The target is the LPS-assembly lipoprotein LptE from a Gammaproteobacteria bacterium.

Target sequence: MTSWQKIRFLCSLIPFILLVSCDYKLRDTSAGLYDVKTSLYYKESSINRDFLGVLEKTLSPKRIYKNKSFDDTDLTLKILDHKITRYSASLGSGARTTEARIEYLLKINIRLTKQEKGIILEIKDQSSYSFDESKILAIEQVENELKKKFFTNSISRINFSLLRLLDENN

Starting minibinder: DDELKFRQQIQKQLLEIWRRIKKLKKSGNKNSKEAKKMKKEIMAQMMSVYAEIMAHGGDISPFYDDLPELLEELQ

This is the structural model for those sequences.
Amino acid sequence: MTSWQKIRFLCSLIPFILLVSCDYKLRDTSAGLYDVKTSLYYKESSINRDFLGVLEKTLSPKRIYKNKSFDDTDLTLKILDHKITRYSASLGSGARTTEARIEYLLKINIRLTKQEKGIILEIKDQSSYSFDESKILAIEQVENELKKKFFTNSISRINFSLLRLLDENN
Amino acid sequence: DDELKFRQQIQKQLLEIWRRIKKLKKSGNKNSKEAKKMKKEIMAQMMSVYAEIMAHGGDISPFYDDLPELLEELQ
């Protein structure tokens, strides 16, 4: 082998090393909420505290800064509206509720902390369930399970919005 | 826990679809043969993701608005 052929061979190896490094970094950026420090702003309410509980259980409490302004967070979430409303969906004998429906709304601003503007995500959901006034504990359990489902679905939707925001700025 | 992993895997596929839509829109020529072919491929990929969600358990509620939003962006 001539000295020139050795130099050419060595130069051809450098791109493979760089490609491996780039692929590794790209794969690691896909975790969204699990990789960022978040400032969460919310008005004190029962539903917002319950949502925060599910959020902290899903992520890590150490990643969430509550109603605090920190320059070193990656993400700012602001809850603009959050409510659950129960309706009678069916009536039986004596005008008693036999089926209830709950409607869920979360309106949230999602912003990368270094940017002036974010997006507003409006999440609407609903579910119906059997309602028997004589079985209060069963009703409470069903309603708590539905609320938990609404929260986990909302966190999933927030995560996808974040993934898109992160991709646009990388 | 297994449901969370499934949702994350679906979200990765939806993100790839969204990246492809952005690339299509940057080309600026929506009527070229290449653009029409890519649009068909993206639509097939979206249908494949929908089928995967239905096969998993049929609960599309975490993704219900995400798929229509991506479809609207594709046009």

All structures and effects described here come from computational prediction, not from measurement.

## Candidate 1: Asp66→Leu

For Asp66→Leu, the model expects binding to fall. In the binder's third helix, Asp66 forms a salt bridge with the target's Arg157 and rests against its Phe160. Leucine touches both but cannot pair charges, and the binder's Gln11 loses some contacts too. Those losses may explain the drop, and the starting sequence remains the working design.

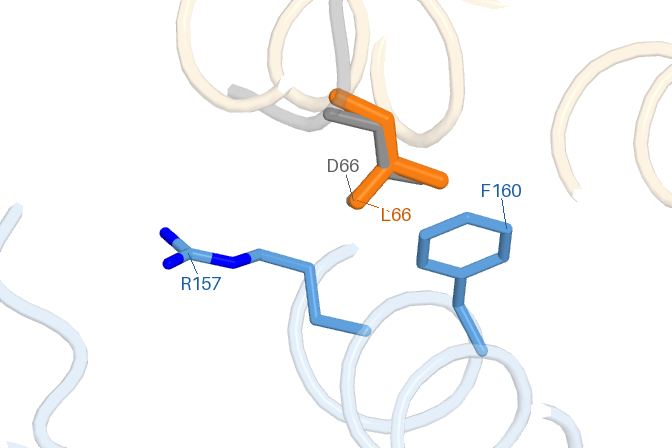
Asp66→Leu near Arg157 and Phe160, with the old side chain gray, the new one orange and target residues blue. Here and below, any dashes link polar atoms that lie close in one sampled model; the discussion ignores those that don't recur across predictions.

## Candidate 2: Lys22→Val

Here Lys22→Val keeps predicted binding steady and is not adopted. Valine gives up a salt bridge from the first helix to the target's Asp167 and finds no lasting replacement. The bridge seems dispensable, perhaps because the binder's Arg19 pairs with the same aspartate.

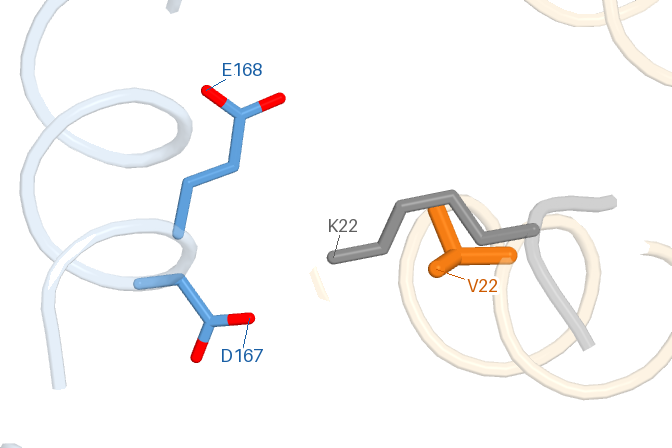
Lys22→Val near the target's Asp167 and Glu168.

## Candidate 3: Gln11→Phe/Asp66→Gly

Gln11→Phe/Asp66→Gly is predicted to be far worse than the working design, and the model cannot place the binder reliably. Gln11, in the first helix, normally hydrogen-bonds to the target's Ser156 and Asn159. Phenylalanine cannot do that, and glycine removes the charge facing Arg157, so either could be responsible.

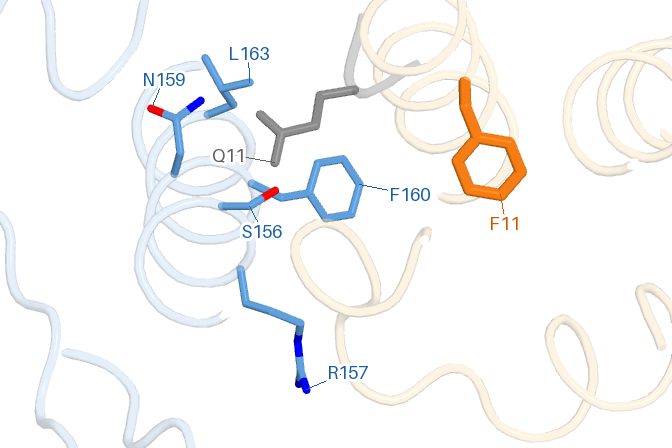
Gln11→Phe, laid onto the earlier pose, beside the target's Ser156, Asn159 and Phe160.

## Candidate 4: Gln11→Asp/Asp66→Glu

With Gln11→Asp/Asp66→Glu, the binder underperforms the working design in the prediction. Asp11 keeps only the hydrogen bond to the target's Asn159. Glu66 lies against Arg157 and Phe160 but, despite its charge, forms no salt bridge. Both positions lose polar contacts, and their effects cannot be separated.

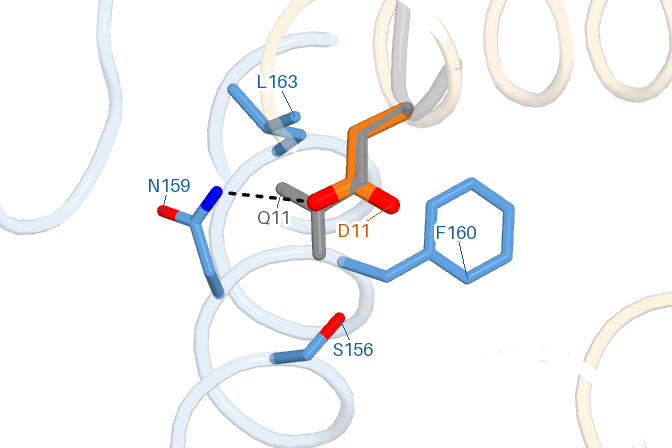
Gln11→Asp near the target's Ser156, Asn159 and Phe160.

## Candidate 5: Gln11→Asn

If Gln11→Asn is made, the binder is expected to bind better, and this becomes the working design. The shorter amide keeps the hydrogen bond to the backbone of the target's Ser156 and the contact with Phe160. As the pose shifts, the binder's Arg7 reaches Thr152 and Ser156, and its Gln8 meets Tyr34. This reseating apparently outweighs losing the salt bridges from Asp66 and Glu69 to the target's Arg157.

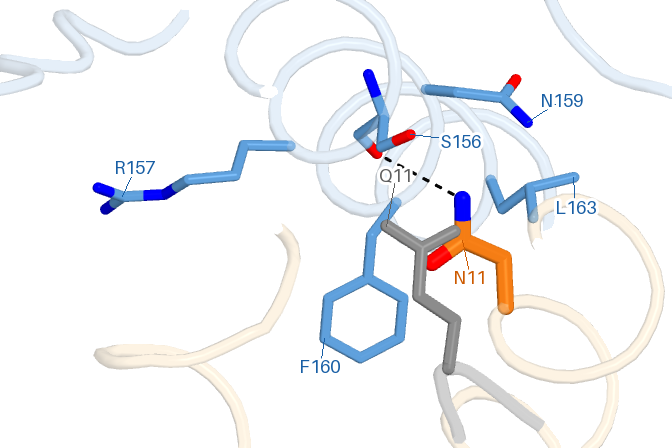
Gln11→Asn beside the target's Ser156, Asn159 and Phe160.

## Candidate 6: Leu15→Ser/Asp65→Glu

Leu15→Ser/Asp65→Glu probably impairs binding severely, and no dependable complex emerges. Leu15, in the first helix, had nestled against the target's Leu163 and Arg164, while Asp65, in the third, paired with Arg157. Trading a hydrophobic side chain for a small polar one looks the harsher change, but this pair cannot establish that.

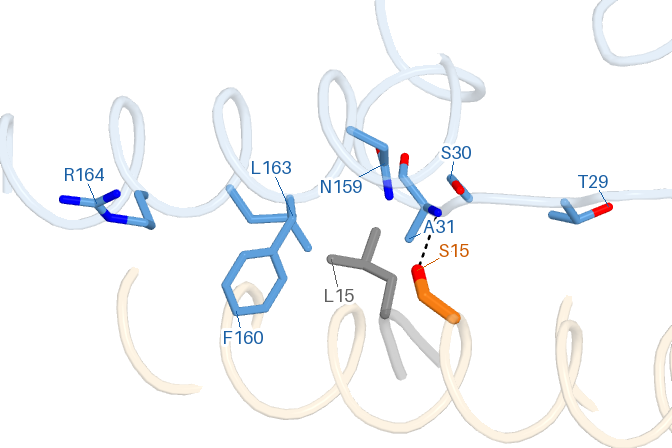
Leu15→Ser near the target's Phe160, Leu163 and Arg164.

## Candidate 7: Asn11→Met

For Asn11→Met, the model expects binding to fall sharply and settles on no convincing arrangement. Methionine is longer and lacks the amide that bonds to the target's Ser156 backbone. This single mutation suggests that the site prefers a compact polar group, even with Phe160 alongside.

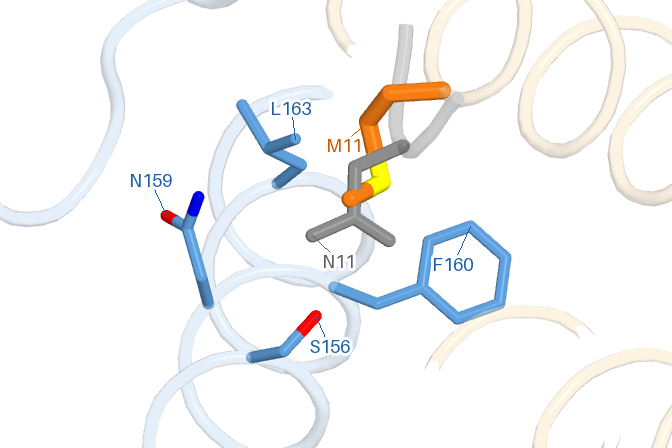
Asn11→Met near the target's Ser156, Asn159 and Phe160.

## Candidate 8: Asp66→Lys

Here Asp66→Lys greatly lowers predicted binding. In the working design, Asp66 only leans on the target's Phe160, and lysine holds no contact at all. The pose shifts, and the binder's Arg7 and Gln8 lose contacts. Repulsion from the target's Arg157 is a plausible cause.

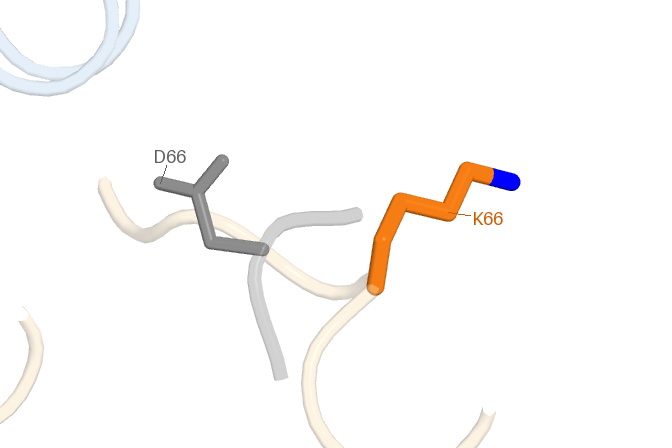
Asp66→Lys, with no target residue close enough to be drawn.

## Candidate 9: Lys12→Ile/Lys22→Met

Lys12→Ile/Lys22→Met is computed to be about equivalent to the working design and is set aside. In the first helix, isoleucine touches the target's loop residue Thr29 as lysine did, while Met22 drops the salt bridge to Asp167. A shifted pose restores the bridges from the binder's Asp66 and Glu69 to Arg157, without net benefit.

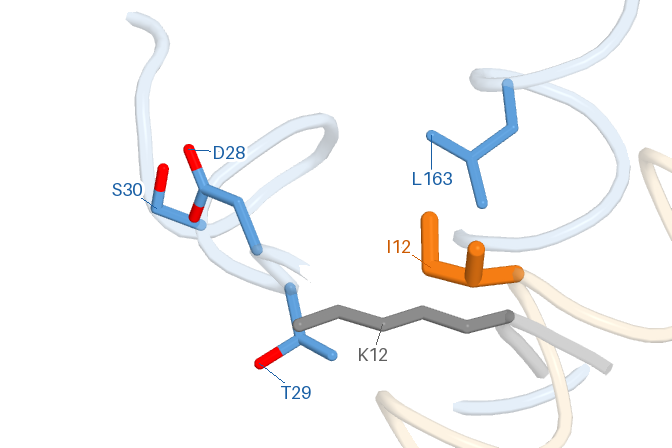
Lys12→Ile beside the target's Asp28, Thr29 and Ser30.

## Candidate 10: Arg7→His/Glu69→Ile

With Arg7→His/Glu69→Ile, the binder is predicted to outperform the working design, and both mutations carry forward. In the first helix, histidine simply rests on the target's Ser156, giving up arginine's hydrogen bonds to Thr152, Asn153 and Ser156. In the third, isoleucine sits against Arg164, which glutamate only grazed, possibly using the arginine's aliphatic stem.

Elsewhere, the binder's Asn11 switches its hydrogen bond to Asn159, Trp18 gains one to Asp167, and Asp59 pairs with Lys149. Neither mutation can be credited alone.

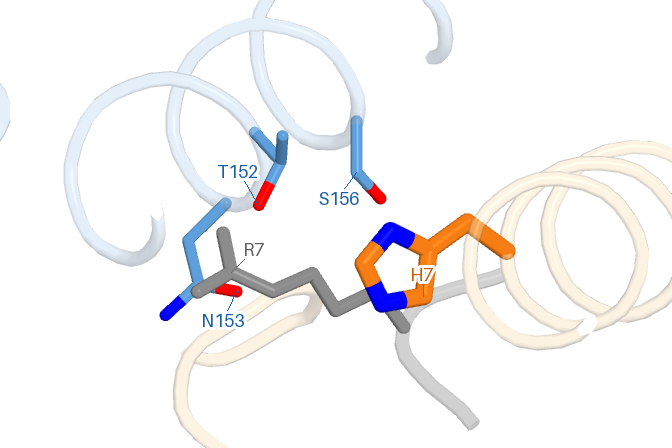
Arg7→His beside the target's Thr152, Asn153 and Ser156.

## Candidate 11: Leu15→Ser/Trp18→Tyr

If Leu15→Ser/Trp18→Tyr is made, the binder is expected to bind far worse, and its placement becomes uncertain. Leu15 had covered the target's Leu163 and Asp167. One helical turn along, Trp18 spanned Arg164, Asp167 and Glu168. Both replacements are smaller, so lost packing is a likely cause.

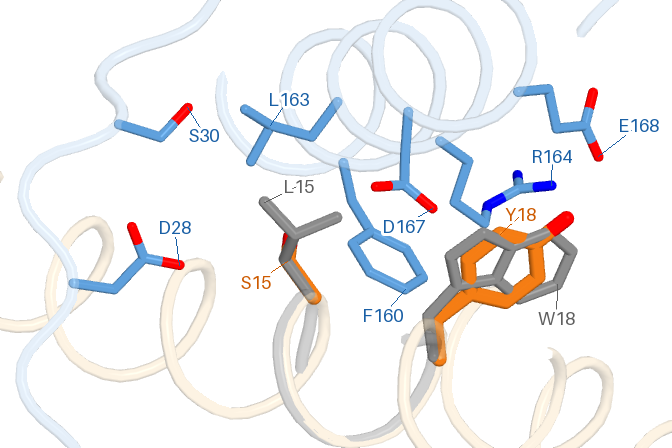
Leu15→Ser/Trp18→Tyr, laid onto the earlier pose, near the target's Leu163, Arg164, Asp167 and Glu168.

## Candidate 12: Leu4→Ile/Asp65→Glu

Leu4→Ile/Asp65→Glu probably makes little difference to binding, so the working design stands. Early in the first helix, Ile4 keeps the target's Thr58 and trades Thr152 for Tyr34. Glu65 only brushes Arg157, though the backbone of the binder's Tyr64 now hydrogen-bonds to it. This tolerance points toward Ser15 as the trouble in candidate 6, albeit in a different background.

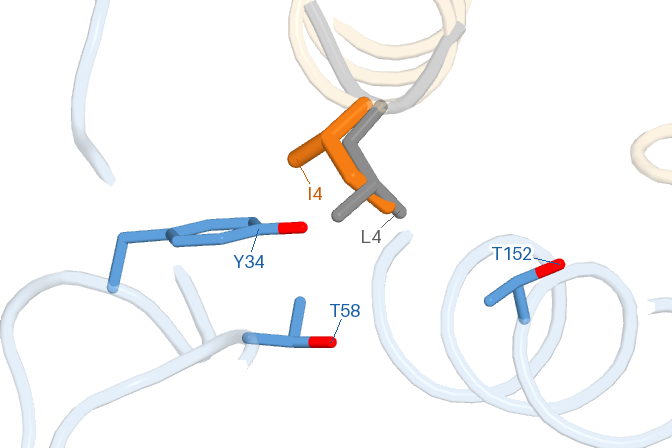
Leu4→Ile near the target's Tyr34, Thr58 and Thr152.

## Candidate 13: Leu70→Met

For Leu70→Met, the model expects binding to fall steeply. Leu70, in the third helix, presses against the target's Phe160, which methionine scarcely reaches. The binder's Asn11 moves its hydrogen bonding from Asn159 to Ser156, and Leu15 and Trp18 lose interactions with Asp167. Leucine's branched shape may help seat the whole interface.

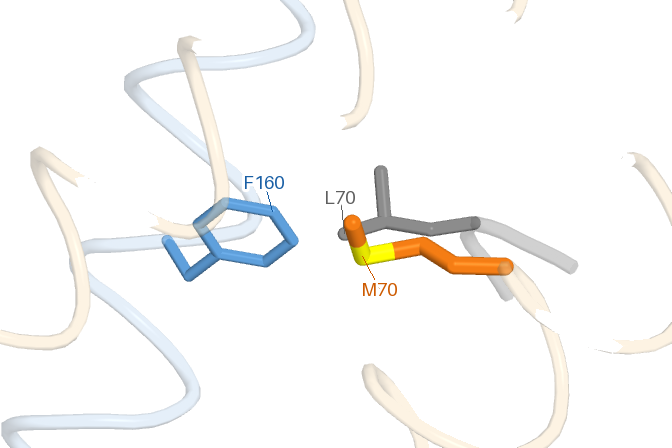
Leu70→Met beside the target's Phe160.

## Candidate 14: Gln8→Lys/Pro62→Val

Here Gln8→Lys/Pro62→Val lowers predicted binding by a large margin. Lys8 touches the target's Tyr34 as glutamine did. In the loop before the third helix, Val62 still meets Asn153 but lacks proline's backbone hydrogen bond to Ser156, and the binder's Asn11 lets go of Asn159. A looser loop could contribute, as could the added charge.

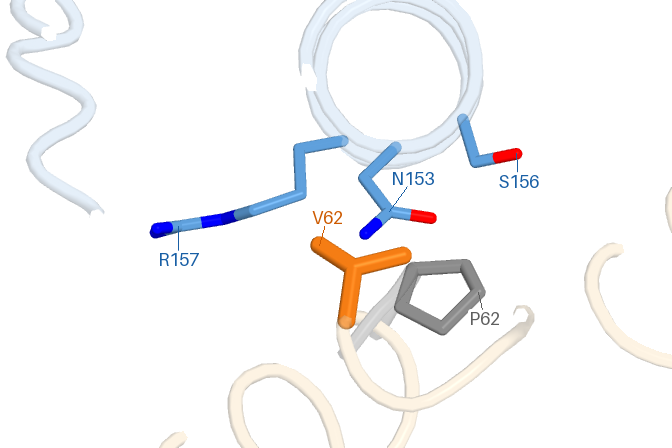
Pro62→Val near the target's Asn153, Ser156 and Arg157.

## Candidate 15: Leu4→Ile/Gln8→Lys

Leu4→Ile/Gln8→Lys is predicted to be far worse than the working design. Both new side chains touch the target's Tyr34, but hydrogen bonds from the binder's Asn11 to Asn159, Trp18 to Asp167 and Pro62 to Ser156 disappear. Since Ile4 was tolerated in candidate 12, suspicion falls on Lys8, although it is never tested alone and its own contact does not explain the loss.

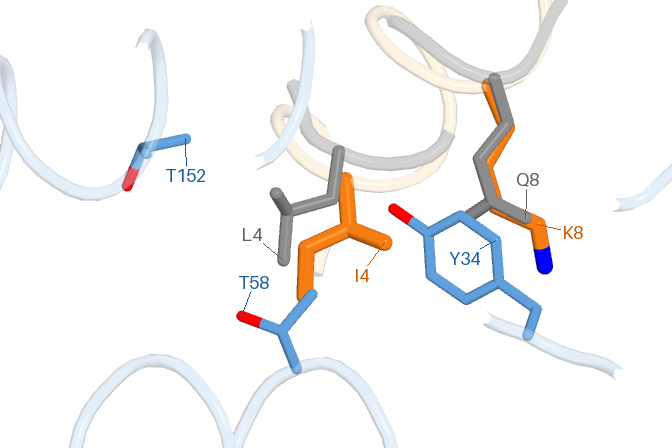
Leu4→Ile/Gln8→Lys near the target's Tyr34, Thr58 and Thr152.

## What LptE asks of a binder

The best design is candidate 10, carrying Arg7→His/Gln11→Asn/Glu69→Ile. Its interface is confidently modelled, and it is predicted to bind far better than the starting sequence.

Final sequence: DDELKFHQQINKQLLEIWRRIKKLKKSGNKNSKEAKKMKKEIMAQMMSVYAEIMAHGGDISPFYDDLPILLEELQ

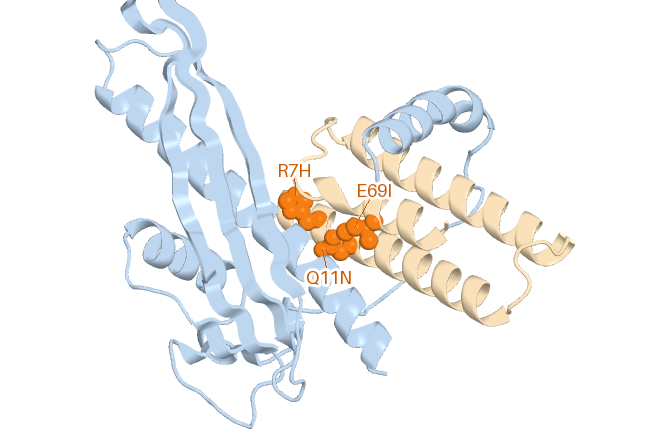
The final complex, with the target pale blue, the binder pale orange and the mutated side chains as orange spheres.

The predictions favor hydrophobic cover along the target helix bearing Phe160, Leu163 and Arg164. The binder's Leu14 and Leu70 meet Phe160, Leu15 meets Leu163, and Trp18 spans Arg164 to Glu168. Leu70 resists even a change to methionine, while the evidence for Leu15 and Trp18 comes from paired mutations, and Leu14 is untested.

At binder position 11, facing Ser156 and Asn159, the predictions favor a short, neutral amide over longer or hydrophobic side chains. His7 and Ile69 are favored as a pair. Aspartate suits position 66, near Arg157 and Phe160, where leucine and especially lysine fare worse. Gln8 and Pro62 are safest left alone, and lysine at position 8 is best avoided.

Salt bridges are a poor guide by themselves: the one from Lys22 is dispensable, and predicted binding can improve while two to the target's Arg157 are lost.